# Side-chain replacements in a minibinder for a bacterial S1 domain protein

Our starting design is an 89-residue minibinder that lays its N-terminal loop and strand along a strand of the target, with its helices covering the surface alongside. The target is the conserved virulence factor B first S1 domain-containing protein from Bacteroidota. Nothing here rests on measured binding; every structure and effect is a prediction.

Target sequence: MEIGKTNRLKAARTTEFGFFLVDEEGNEVLLPNAYVSEELKLDDEIDVFIYRDSENRIVATTLKPYVELEEFAYLKVNQVNKFGAFLDWGLLKDLMVPFSEQNERMEEGNSYVIFMFMDESS

Starting design: GISISIIPVVIFKGKKNPEELLESLKDLLNIVKKNKIEELSKFSREDLEIMKEIMEEAEEYAERKGYTELLSLVRQIIEILEEALEKLQ

Predicted structure:
């Protein structure tokens, strides 16, 4: 499965927290209850976006962000605080952009072209 | 280990209509990823030069941050843009 992208995964088992979805290699990811539809059943295949949540856990959502990994997008800044800018990318929580990642300071209410990427360190 | 960074590259202030530029950048990226370099002929010299300038700023950013995979991608795109500009001579 690919983090930062839409994946087609199979609903493998249920828990009190949601469904665990599985890829062809047996890797699992949680689809939290908030995204589980009434129609979802075991062995169904569904398209989900996989990302890291605020607690750095890998989770799935059925929502579609406006941008995925290795794409450009034009996103609106919903708010700026002492930590950085928060951009509307279509999910329940905004995409947080620290000041250190900004070429120029982003301003609330403005929209900016961004490029989303993942850097590998090893 | 593997780390994941979401890096917004603030590419514009005051140049072209942001939405037109976004579409051009999406097209460029798709052309590069699918190796359809001949399709770059749809861009004017001015458009190619603007996009190259943007990629050069992204290159400087990636070098400063140590983002090796972003740097590799951006350098590939710059090289392709340079070749396209040469053919328009």
């Amino acid at each position: 499965m690919e983090i930062g992208k839409t994946n087609r995964l199979k609903a493998a088992r249920t828990t009190e927290f949601g469904f665990f979805l599985v890829d062809e290699e047996g890797n699992e990811v949680l689809l939290p209850n908030a995204y589980v539809s009434e129609e979802l059943k075991l062995d169904d295949e569904i398209d989900v976006f996989i990302y890291r949540d605020s607690e750095n856990r890998i989770v799935a959502t059925t929502l579609k962000p406006y941008v995925e990994l290795e794409e450009f997008a034009y996103l609106k800044v919903n708010q700026v605080n002492k930590f950085g800018a928060f951009l509307d990318w279509g999910l329940l929580k905004d995409l947080m952009v620290p000041f250190s990642e900004q070429n120029e300071r982003m301003e609330e209410g403005n929209s900016y072209v961004i490029f989303m990427f993942m850097d590998e360190s090893s | 280990g593997i780390s994941i960074s979401i890096i917004p590259v603030v590419i514009f202030k005051g140049k072209k209509n942001p939405e037109e530029l976004l579409e051009s950048l999406k097209d460029l990226l798709n052309i590069v990823k699918k190796n359809k370099i001949e399709e770059l002929s749809k861009f004017s010299r001015e458009d190619l030069e603007i996009m190259k300038e943007i990629m050069e700023e992204a290159e400087e950013y990636a070098e400063r941050k140590g983002y090796t995979e972003l740097l590799s991608l951006v350098r590939q795109i710059i090289e392709i843009l340079e070749e396209a500009l040469e053919k328009l001579q």

From the binder's first helix, L22, L25, K26 and L29 gather around target F72, while K33 forms a salt bridge with target E70. Binder L70 and L73 cover target F115. On the polar side of the site, binder Y61 and Y67 hydrogen-bond to target E101.

Each variant is built on the running best, initially this design, and compared with it. Replacements always refer to the binder.

## V9I+L29Q

Is predicted binding enhanced by V9I+L29Q? No, it is essentially unaltered. In the strand, I9 reaches target F72 and pairs backbones with target V113. In the first helix, Q29 stays against target F72 and hydrogen-bonds to the backbone of target E70, but binder K33 loses its salt bridge. Gains and losses may cancel, and we keep the starting design.

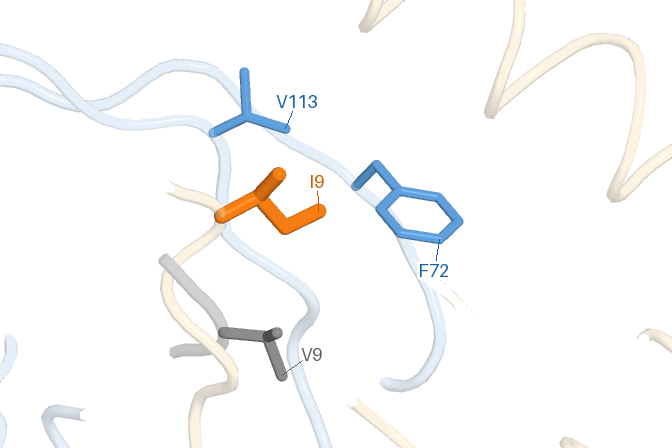
V9I beside target F72 and V113, with the old side chain gray, the new one orange and target residues blue. Only one of the repeated predictions is pictured each time, with dashes for its possible hydrogen bonds; the text goes by what most predictions agree on, which may be fewer bonds.

## I7V

Would I7V help or hurt the modelled interaction? Neither, really. One carbon shorter, this loop residue gives up its packing against target F117 and only grazes the target strand. That contact seems dispensable here, and the running best is unchanged.

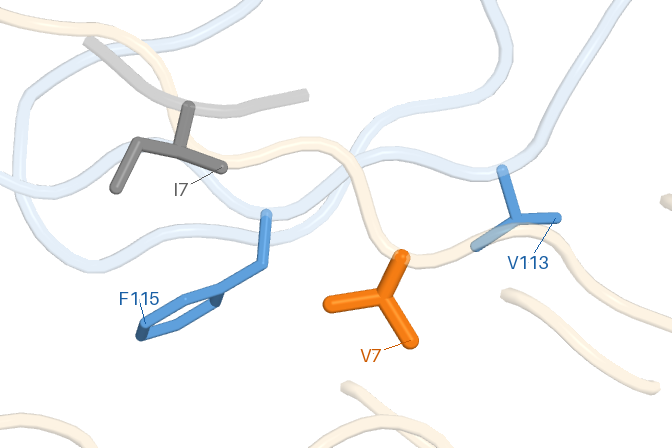
I7V with target V113 and F115.

## G1V+P18V

Should we expect G1V+P18V to leave binding intact, or change it? Change it, much for the worse, so we keep neither. Binder G1 originally brushes the target's C-terminus, and P18 rests on target Y74. The variant cannot be placed reliably, leaving no new contacts to read. Proline may help define the start of the first helix, but we cannot separate the two replacements.

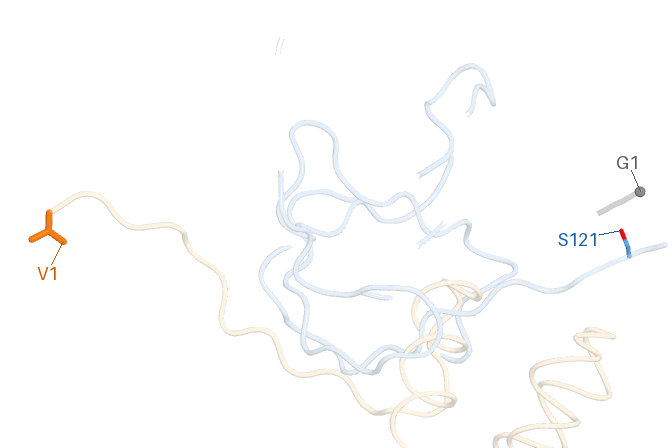
G1V overlaid on the earlier pose, with target S121.

## G1P

Does G1P weaken or strengthen the predicted grip? Neither, the grip is essentially unchanged. Glycine only skims target S121 and S122, and proline finds no lasting partner. This tip of the chain apparently contributes little, and G1 stays.

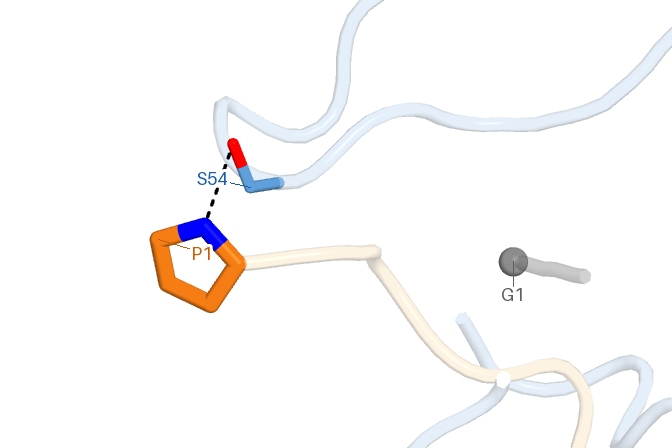
G1P with target S54.

## Y61W

Is computed binding enhanced by Y61W? Yes, it is enhanced. Tyrosine in the third helix offers target E101 a hydrogen bond, whereas tryptophan packs against both E101 and N103 of the target. The broader ring probably covers this loop better: polar residues offer surface to pack on, too. This variant becomes the running best.

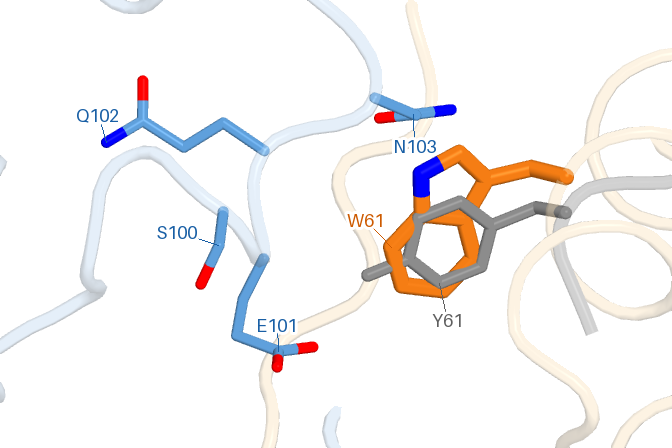
Y61W with target S100, E101, Q102 and N103.

## K65Y+Y67R

Would K65Y+Y67R help or hurt the predicted interaction? Hurt, and badly. Binder K65 hydrogen-bonds to the backbone of target S100 and forms a salt bridge with target E101; tyrosine does neither. In the following loop, R67 makes salt bridges to target E101 and D119 in place of Y67's hydrogen bond and packing. Moving the positive charge apparently fails to reproduce the original fit, and we drop the pair.

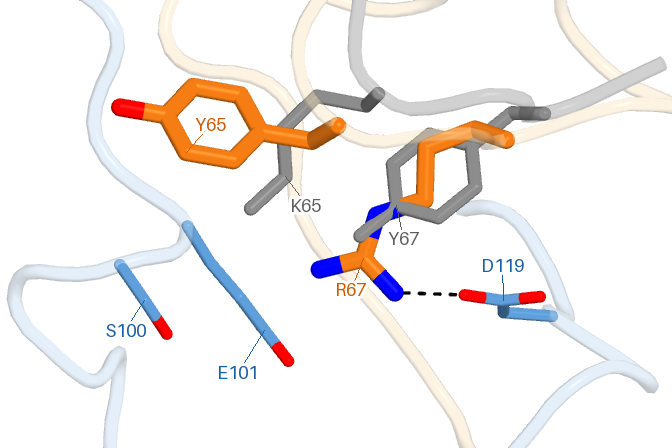
K65Y and Y67R with target S100, E101 and D119.

## S5R

Should we expect binding to stay the same with S5R, or to change? To change, greatly for the worse. Serine in the N-terminal loop pairs backbones with target F117. Arginine instead packs on that residue and bridges to target E101, while binder K65 loses its own bridge there. The two positive side chains may be competing for one partner. S5 stays.

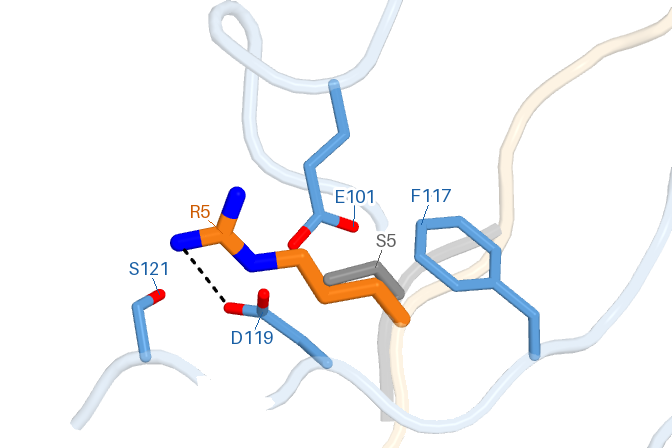
S5R with target E101, F117, D119 and S121.

## V9I

Does V9I alone loosen or tighten the modelled grip? Neither, it is about the same. Valine and isoleucine make the same backbone hydrogen bond to target V113. Both are branched residues suited to strands, which plausibly makes them interchangeable here. Binder E19 gains contact with target Y74 without evident benefit, and we retain V9.

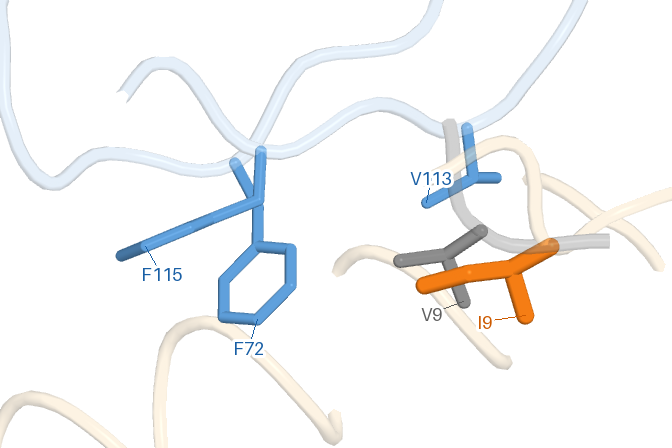
V9I with target F72, V113 and F115.

## L25D

Is predicted binding enhanced by L25D? No, it is sharply diminished. Leucine in the first helix sits against target F72, and with aspartate no trustworthy bound arrangement emerges. A short, charged side chain is costly to bury against an aromatic ring and may also unsettle the helix. L25 stays.

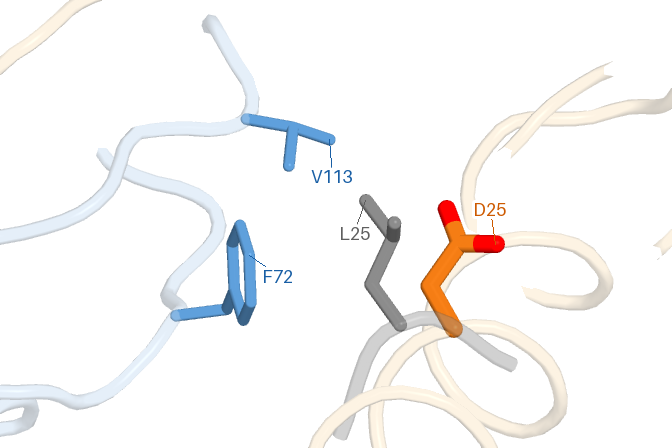
L25D overlaid on the earlier pose, with target F72 and V113.

## K26M+E69V

Would K26M+E69V help or hurt the computed interaction? Hurt. Binder K26 lies against target F72, presumably using its hydrocarbon stem, while methionine hardly reaches the ring. In the fourth helix, V69 meets target E120, where glutamate has no stable contact. The added hydrophobicity brings no net reward, though either replacement could be responsible, and we keep neither.

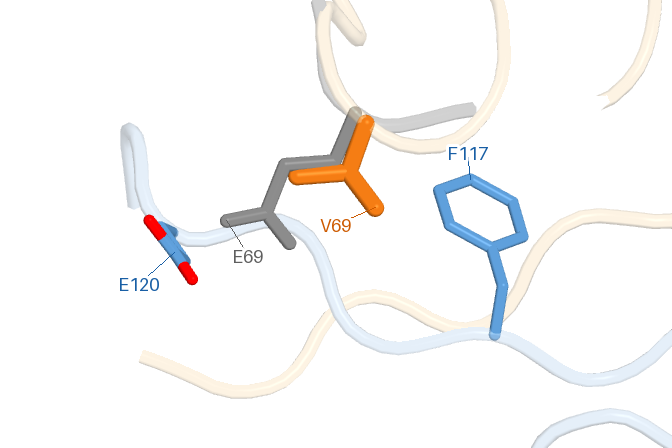
E69V with target F117 and E120.

## I7V+K65N

Should we expect I7V+K65N to preserve binding or alter it? Alter it, much for the worse. In the running best, I7 pairs backbones with target F115 and K65 holds target S100 and E101; the variant has no dependable pose. Since I7V is tolerated in the starting design, suspicion falls on asparagine, which lacks lysine's reach and charge. We discard both.

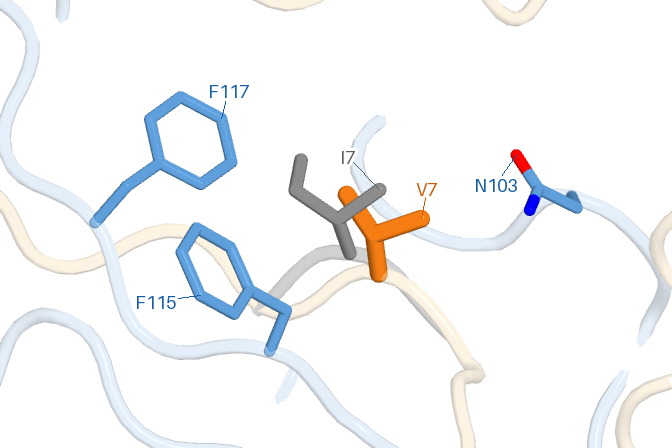
I7V with target N103, F115 and F117.

## L25I+K26R

Does L25I+K26R weaken or strengthen the predicted hold? It weakens it severely. Both original residues touch target F72, and the variant's placement is too uncertain to interpret. Isoleucine branches closer to the helix backbone and arginine has a broader tip, so shape may matter as much as chemical class here. Neither is carried forward.

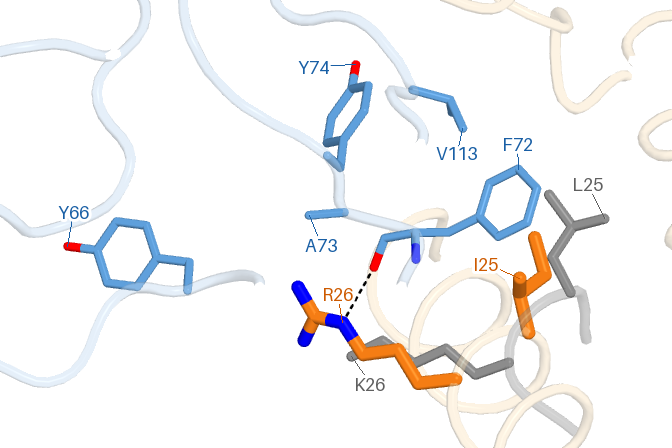
L25I and K26R with target Y66, F72, A73, Y74 and V113.

## S5G+K33L

Is modelled binding enhanced by S5G+K33L? No, it is diminished. Glycine loses serine's backbone pairing with target F117, perhaps through added flexibility. Leucine cannot supply lysine's hydrogen bond or salt bridge to target E70. Either loss could matter, and the running best stands.

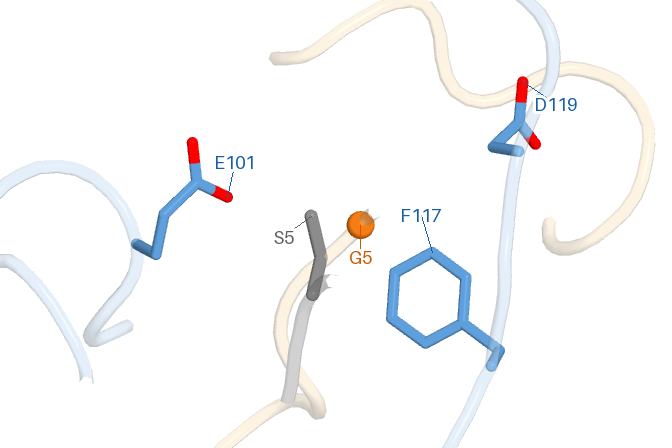
S5G with target E101, F117 and D119.

## I7V+L29K

Would I7V+L29K help or hurt predicted binding? Hurt. Position 7 trades its backbone bond to target F115 for packing on target L69, M116 and F117. Binder K29 retains target F72, adds F115 and hydrogen-bonds to the backbone of target E70. These contacts do not explain the decline, although partly burying a charge may be costly. We set the pair aside.

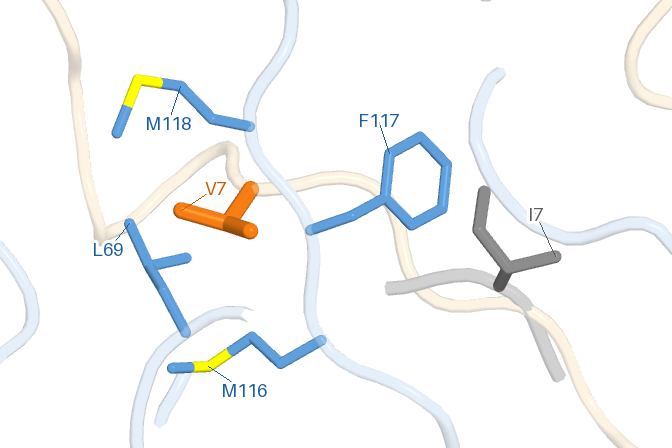
I7V with target L69, M116, F117 and M118.

## I4L+E19R

Should we expect I4L+E19R to leave binding intact, or change it? Change it, for the better. In the first helix, R19 lies against target Y74, where E19 has no steady contact; arginine's flat, positive tip generally suits aromatic rings. Position 4, meanwhile, lets go of target M116.

The pose also shifts: binder I7 takes over target M116 and reaches L95, binder I6 moves to target P98, and binder S3 loses its backbone bond to target D119. The gain could come from the arginine, the rearranged loop or both. These replacements join Y61W in the running best.

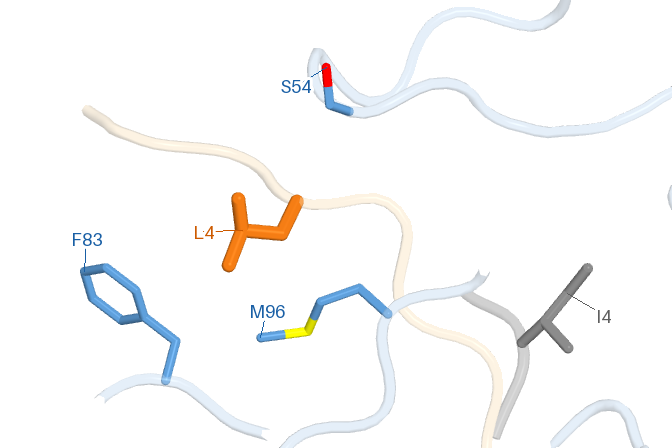
I4L with target S54, F83 and M96.

## I6V+I7M

Does I6V+I7M weaken or strengthen the computed grip? Neither, it is essentially unchanged. As the pose shifts, position 6 moves from target M96 and P98 to L95, V97 and I114. Position 7 leaves target L95 and M116 for F115 and F117, and earlier backbone bonds return. The loop seems to have comparably good ways of lying down. The running best stays.

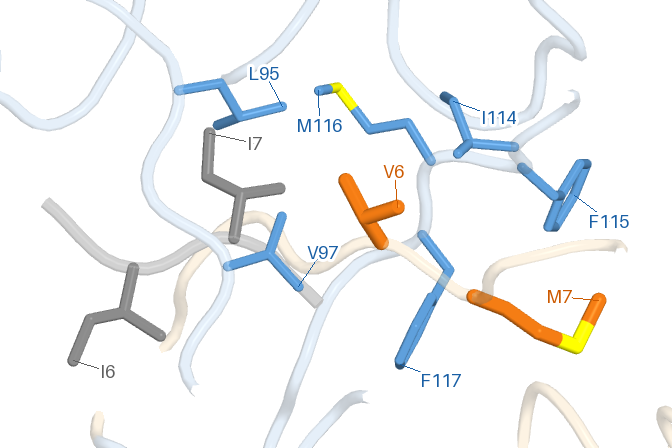
I6V and I7M with target L95, V97, I114, F115, M116 and F117.

## I2K+V9I

Is predicted binding enhanced by I2K+V9I? No, it is reduced. Position 2, previously unengaged, now touches target R52 and M118. Position 9 exchanges target V97 and M116 for F72 and V113, and the shifted pose strips binder I6 and I7 of packing on target P98, L95 and M116. V9I is harmless earlier, but valine sits differently in this running best, so neither replacement can be cleared. We keep neither.

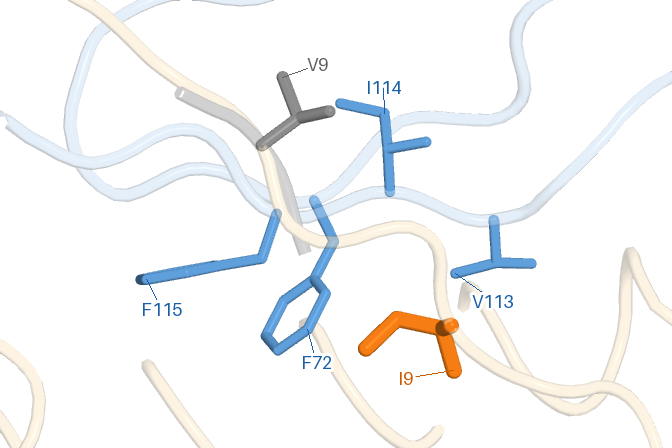
V9I with target F72, V113, I114 and F115.

## S5R+I7M

Would S5R+I7M help or hurt the modelled interaction? Neither, really, so the running best stands. With a shift in pose, position 5 trades hydrogen bonds to target R52 and D53 for backbone pairing with target F117 and a salt bridge to D119. Position 7 again moves to target F115 and F117. This time arginine pairs with target D119 instead of E101, which may be why it is tolerated.

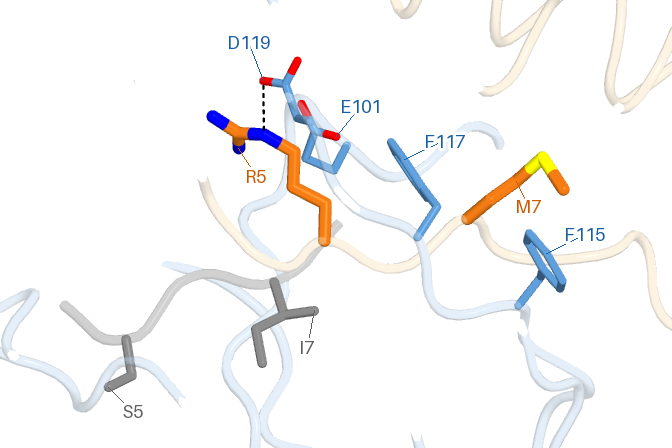
S5R and I7M with target E101, F115, F117 and D119.

## K26M+W61N

Should we expect K26M+W61N to preserve binding or change it? Change it, far for the worse. Binder W61 spreads over target E101, Q102, N103 and F117, and the small asparagine holds none of them. Methionine again scarcely meets target F72, and the pose shifts. Losing the ring is a plausible major cost, though K26M may share the blame. We drop both.

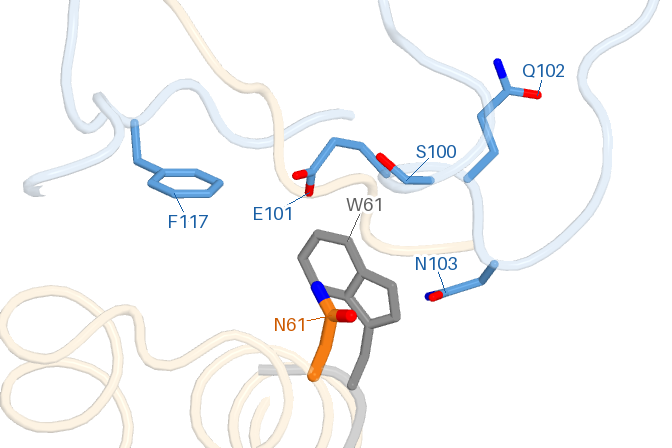
W61N with target S100, E101, Q102, N103 and F117.

## The resulting design and what the target favors

The overall best carries I4L+E19R+Y61W. It is predicted to bind far better than the start, with a confidently modelled interface.

Final sequence: GISLSIIPVVIFKGKKNPRELLESLKDLLNIVKKNKIEELSKFSREDLEIMKEIMEEAEEWAERKGYTELLSLVRQIIEILEEALEKLQ

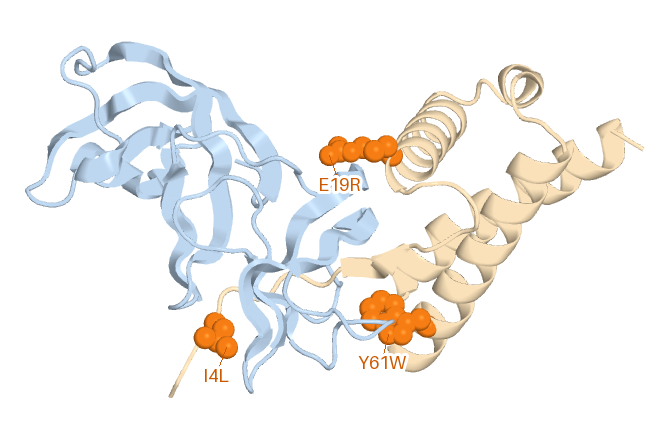
The whole final complex, with the target pale blue, the binder pale orange and the side chains of I4L, E19R and Y61W as orange spheres.

The predictions favor a binder strand paired with the target's: P8, V10 and F12 make backbone bonds to target F117, F115 and V113, while hydrophobic residues at binder positions 6, 7 and 9 cover the neighboring surface. This segment readily shifts, so a replacement's effect can depend on its background.

Around target F72, they favor leucines at binder positions 22, 25 and 29 and lysine at 26. Binder P18 and R19 meet target Y74, K33 pairs with target E70, and L70 and L73 cover target F115. Near target E101, they favor a broad aromatic ring at binder position 61, with lysine at 65 and tyrosine at 67.

The predictions argue against aspartate at binder position 25 and, more tentatively, against lysine at 29, shrinking 61, or removing or displacing K65. Even conservative replacements around target F72 deserve caution, and an added salt bridge needs weighing against whatever it displaces.